# Refining a minibinder against 5-formyltetrahydrofolate cyclo-ligase

The target was 5-formyltetrahydrofolate cyclo-ligase from Ceratobasidiaceae, and the binder was a 63-residue helical protein.

Target sequence: MSVPNTIKTQKAALRKSVLNVRSLLSAAQIKSSSEAITKKLLESSEFQTSTSVSCFLSMEGEVDTDGIVRSALDSVTIPELRQPKGKTLYVPRMNGRVINMLRVYDIQDLDSLEAGKWGIREPSPTRDGSERQEALQNGGLDLIVMPGVAFDRNLARLGYGRGYYDRFINSYAEKYGEAQIPKLVGIALDEQIVESGMIPMESHDRSLHVIITPTESYTKGRV

Starting binder: MTKLEELKMVLGILYYARIRRIYILNGLPESEMQEAIKEMKERVAAGKTEEELQETMKEVKEM

The target site combined a helical stretch (A13 to L24), a segment mixing acidic and hydrophobic residues (D190 to M198), and nearby R153, T215, E216 and Y218. The binder met it mainly through helix 1, with K41 reaching over from helix 2.

All structures and binding changes here came from a computer model, not from measurement. Each trial altered the parent sequence, meaning the best design so far.

## 1. E6D, M9L and K61M

Together, E6D, M9L and K61M increased predicted affinity substantially. In helix 1, D6 kept the salt bridge to target K16, while L9 retained contact with target S17 but gave up L14 and M198. In helix 3, M61 packed against target L24, where lysine had made no lasting contact. That hydrophobic contact may have helped, though no change was tested alone. This variant became the parent sequence.

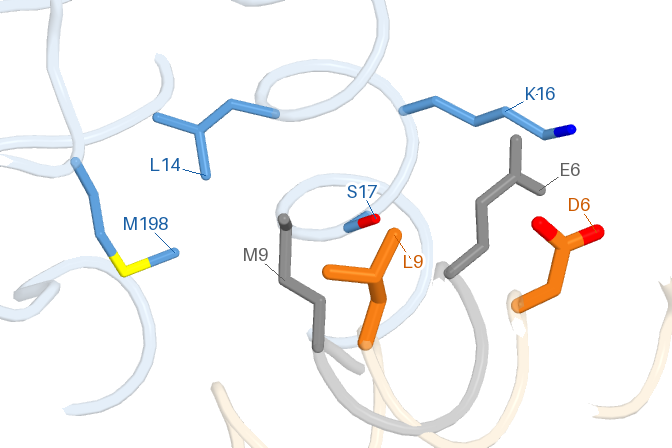
M9L and E6D near target L14, K16, S17 and M198, with old side chains gray, new ones orange and target residues blue. In every panel, a dashed line is a polar contact in that particular model; the text follows the consensus of the predictions, so the two can differ.

## 2. V10Q

V10Q was predicted to boost binding. Like valine, glutamine lay against target S17, N20 and V21, and binder D6 gained a hydrogen bond to S17. A longer side chain with a polar tip plausibly suited this partly polar patch. The change was carried forward.

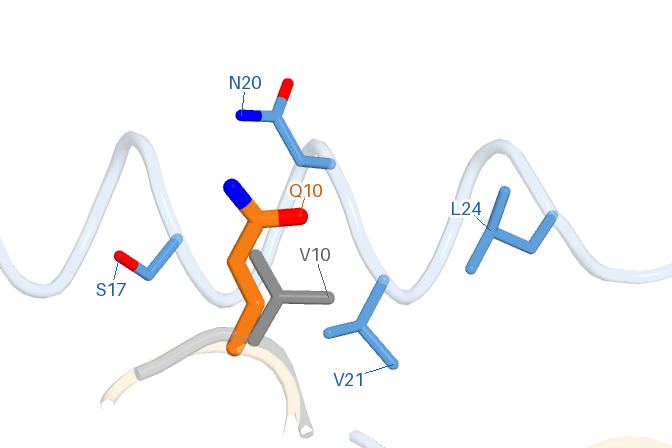
V10Q beside target S17, N20, V21 and L24.

## 3. L14F, R18K, R20L and K41E

With L14F, R18K, R20L and K41E, predicted affinity fell sharply, and the binder could not be placed reliably. In the parent sequence, L14 had touched target V21, while R18, R20 and K41 had formed salt bridges with target E191, E216 and E195, respectively. Removing one positive charge and reversing another probably suited this acidic surface poorly.

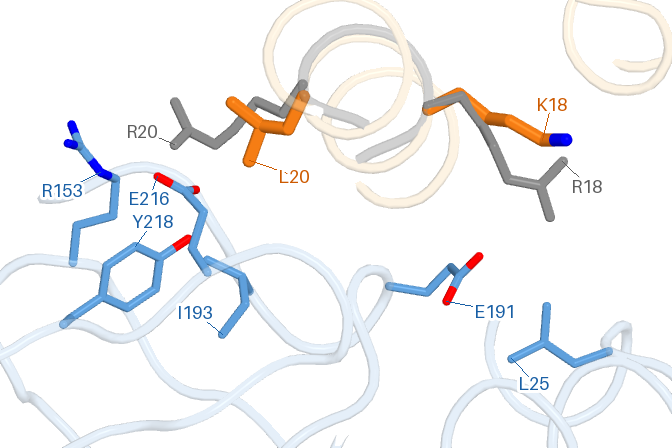
R20L and R18K, overlaid on the parent pose, near target R153, E191 and E216.

## 4. D6E, R18M, R20K and R21Q

Combining D6E, R18M, R20K and R21Q greatly reduced predicted binding and left the pose uncertain. Binder D6 had hydrogen-bonded to target S17, R20 had paired with E216, and R18 and R21 had engaged the acidic D190/E191 patch. Neutralizing those last two arginines was a plausible cause, but was not isolated.

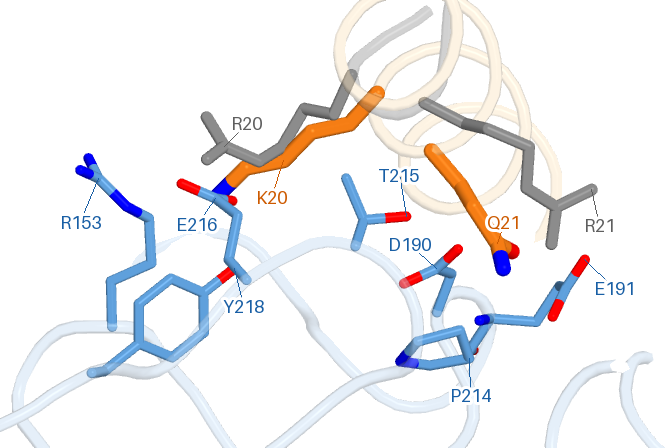
R20K and R21Q, overlaid on the parent pose, near target D190, E191 and E216.

## 5. G12H

G12H left predicted binding essentially unchanged. Glycine had made no persistent contact, whereas histidine hydrogen-bonded to target E195 and rested against M198. Meanwhile, binder Y16 gained target I193 and binder I13 lost V194. The gains and losses may have offset each other, and G12 stayed.

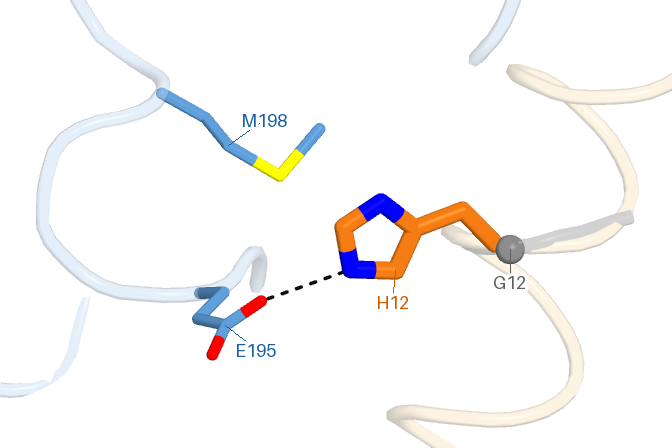
G12H beside target E195 and M198.

## 6. L9F, L14F and L25Q

L9F, L14F and L25Q were predicted to diminish binding severely. F9 added contacts with target L14 and M198, F14 added L24 and E191, and Q25 lost a faint touch on T215. However, binder D6 and Q10 both lost hold of target S17, and Q10 also left N20. The bulky rings may have displaced helix 1 despite touching more residues.

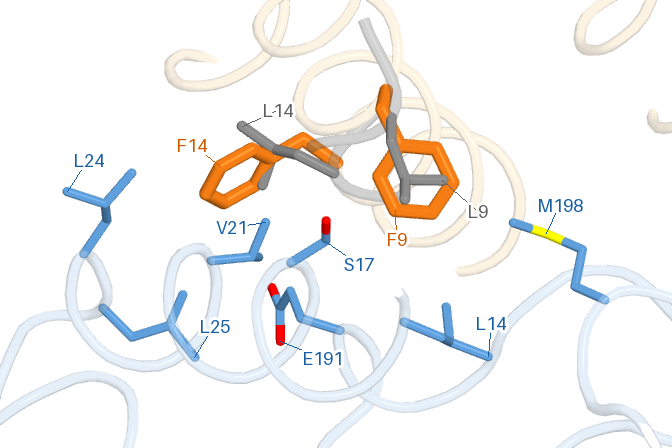
L9F and L14F near target L14, S17, V21, L24 and M198.

## 7. I13L, R20I, I24H and E30D

Predicted affinity dropped steeply with I13L, R20I, I24H and E30D. L13 traded target V21 for L14 and M198, and H24 exchanged T215 for a hydrogen bond to Y218. I20 could not maintain arginine's salt bridge to target E216, a likely contributor. Position 30, in helix 2, stayed out of contact.

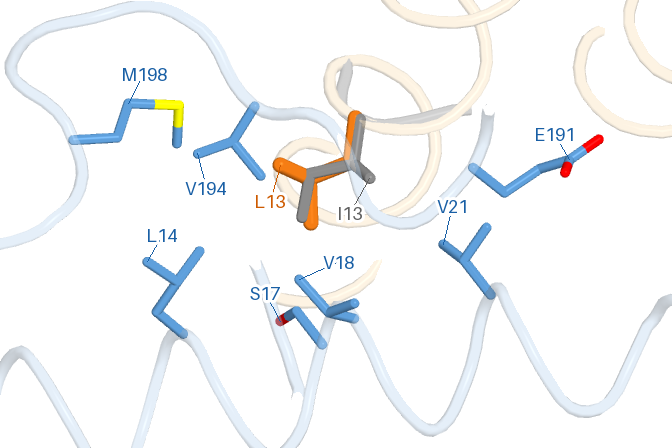
I13L among target L14, V18, V21, V194 and M198.

## 8. Q10D, A17S, L25W and K41Q

The set Q10D, A17S, L25W and K41Q caused a large decrease in predicted affinity. D10 hydrogen-bonded to target S17 and N20 but lost V21. Binder S17 still touched target E191, W25 found no stable partner, and Q41 reduced the salt bridge with target E195 to a hydrogen bond. New polar contacts apparently did not make up for lost packing and charge pairing.

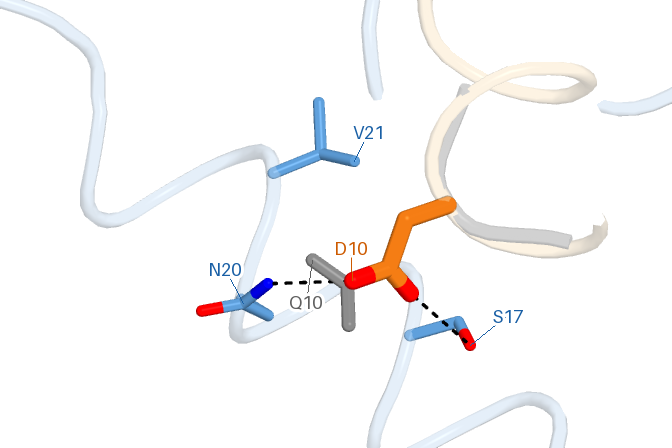
Q10D beside target S17, N20 and V21.

## 9. L9Q, I13D and R20K

After L9Q, I13D and R20K, predicted binding was far weaker, with no dependable pose. Binder L9 had rested on target S17, R20 had paired with E216, and I13 had nestled among S17, V18, V21 and V194. Burying an aspartate among those valines would probably be costly, although the other changes could also have contributed.

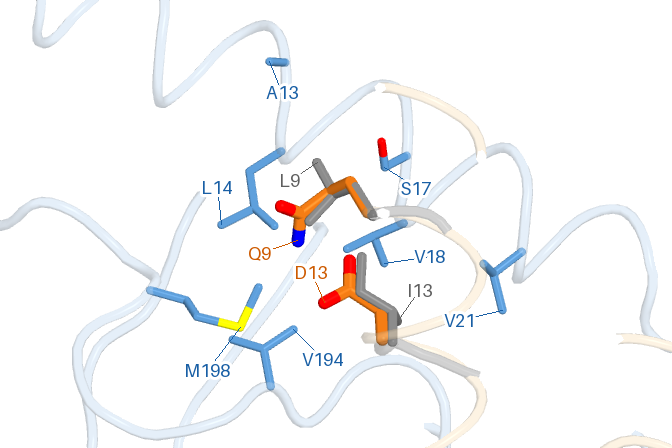
I13D and L9Q, overlaid on the parent pose, near target S17, V18, V21 and V194.

## 10. D6E, I22T, Q34E and E62K

Predicted binding improved with D6E, I22T, Q34E and E62K. The longer E6 swapped a hydrogen bond to target S17 for a salt bridge with K16, while binder R21 lost its pairing with target D190. Positions 22, 34 and 62 had no sustained target contact before or after, so the contacts did not clearly explain the gain. All four changes entered the parent sequence.

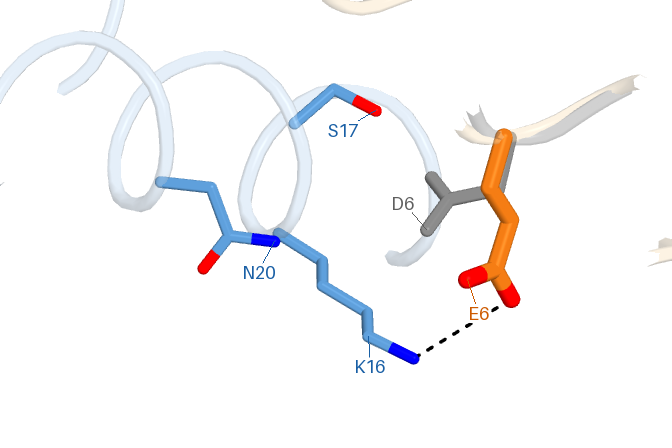
D6E near target K16, S17 and N20.

## 11. Y16L

Y16L alone sharply decreased predicted affinity. Tyrosine had covered target V194 and E195, but leucine reached only E195, and binder I13 also lost target S17. Small contacts gained elsewhere did not compensate, suggesting that the ring's reach and broad face mattered here.

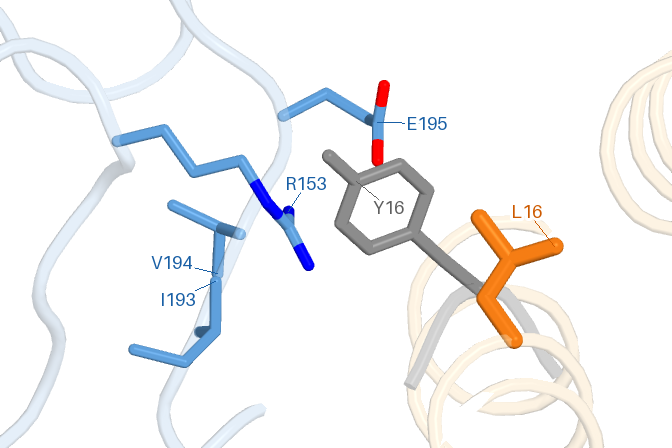
Y16L beside target I193, V194 and E195.

## 12. L9F, Q10V and M61K

L9F, Q10V and M61K reduced predicted binding by a wide margin. F9 again reached target L14 and M198, but V10 lacked glutamine's contact with V21, and K61 only grazed L24. Undoing the favorable V10Q probably contributed, though the effects could not be separated.

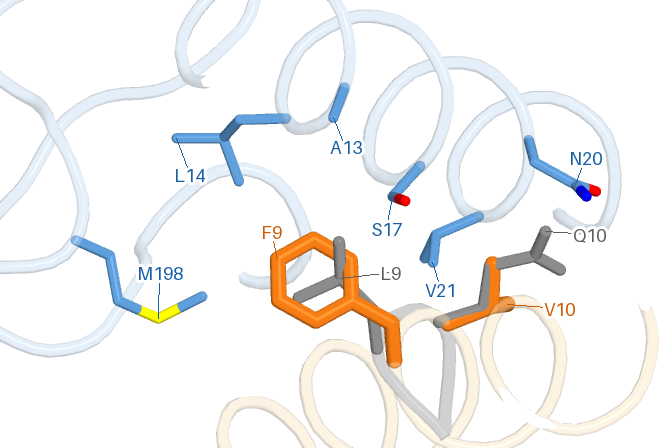
L9F and Q10V near target L14, S17, N20, V21 and M198.

## 13. I13R, L14Y and Y16F

I13R, L14Y and Y16F were predicted to weaken binding drastically, and no trustworthy pose emerged. In the parent sequence, these three positions had together covered target V18, V21 and V194. A long, charged arginine seemed a poor fit for the hydrophobic space I13 had filled, but the aromatic changes may have shared the blame.

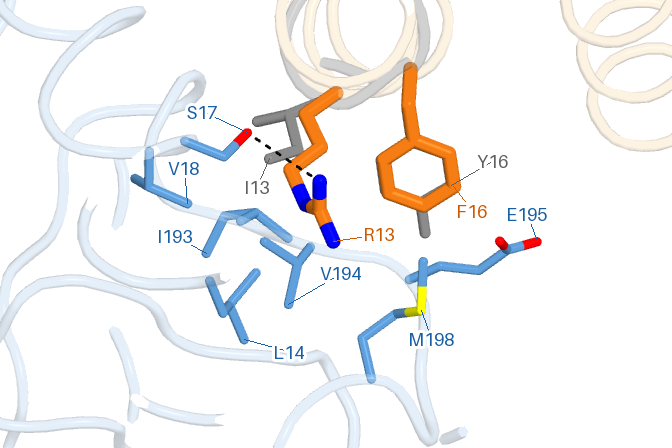
I13R and Y16F, overlaid on the parent pose, near target V18, V194 and E195.

## 14. A17G

Predicted affinity decreased with A17G. Alanine had sat against target E191, whereas glycine merely brushed D190, E191 and I193, and binder Q10 lost target V21. Removing the methyl group probably loosened the fit, and glycine also tends to destabilize helices.

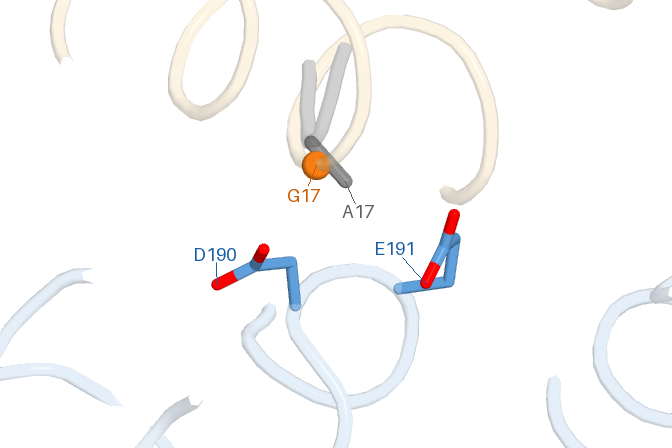
A17G beside target D190 and E191.

## 15. R20K

R20K reduced predicted binding. Lysine kept the salt bridge to target E216 and added a hydrogen bond to Y218. It remained near the like charge of target R153 but no longer packed against it, and binder I24 lost target T215. Arginine's flat guanidinium group apparently offered something beyond charge.

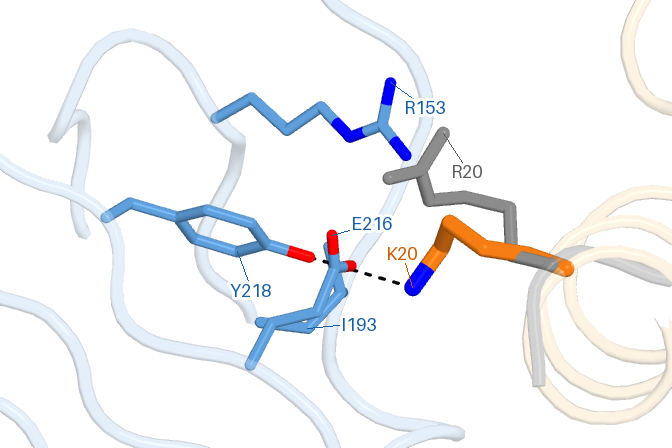
R20K among target R153, E216 and Y218.

## The resulting design

The best design came from trial 10 and carried M9L, V10Q, I22T, Q34E, K61M and E62K, with position 6 back at glutamate. Its interface was modelled with confidence, and its predicted binding was far stronger than the starting binder's.

Final binder: MTKLEELKLQLGILYYARIRRTYILNGLPESEMEEAIKEMKERVAAGKTEEELQETMKEVMKM

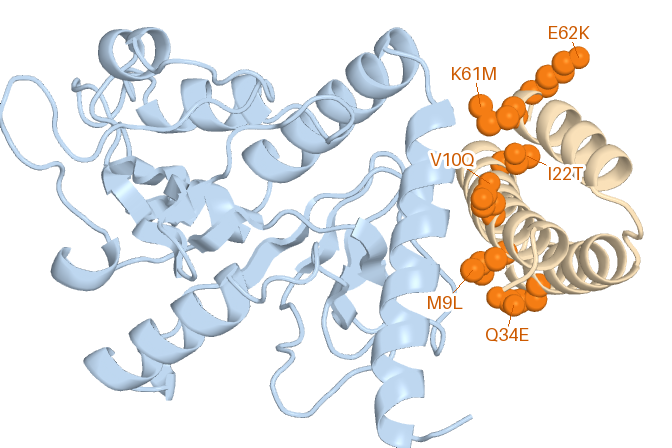
The final complex, with the target pale blue, the binder pale orange and side chains that differ from the start as orange spheres.

## What the predictions favored

The predictions favored a hydrophobic center on binder helix 1, with I13 and L14 against the target's valines, Y16 over V194 and E195, and a small A17 against E191. Single changes supported glutamine over valine at binder position 10, tyrosine over leucine at 16, alanine over glycine at 17 and arginine over lysine at 20.

Around that center, the favored design matched charges: binder R18 and R21 with target E191, R20 with E216, K41 with E195, and E6 with K16. Nonpolar side chains covered the edges, with binder L9 on target S17, I24 and L25 near T215, and M57 and M61 on L24.

The predictions disfavored charge at binder position 13, aromatic rings at 9 or 14, and loss of the basic residues facing the acidic surface, although that evidence came from combined changes. Extra contacts alone did not ensure better predicted binding.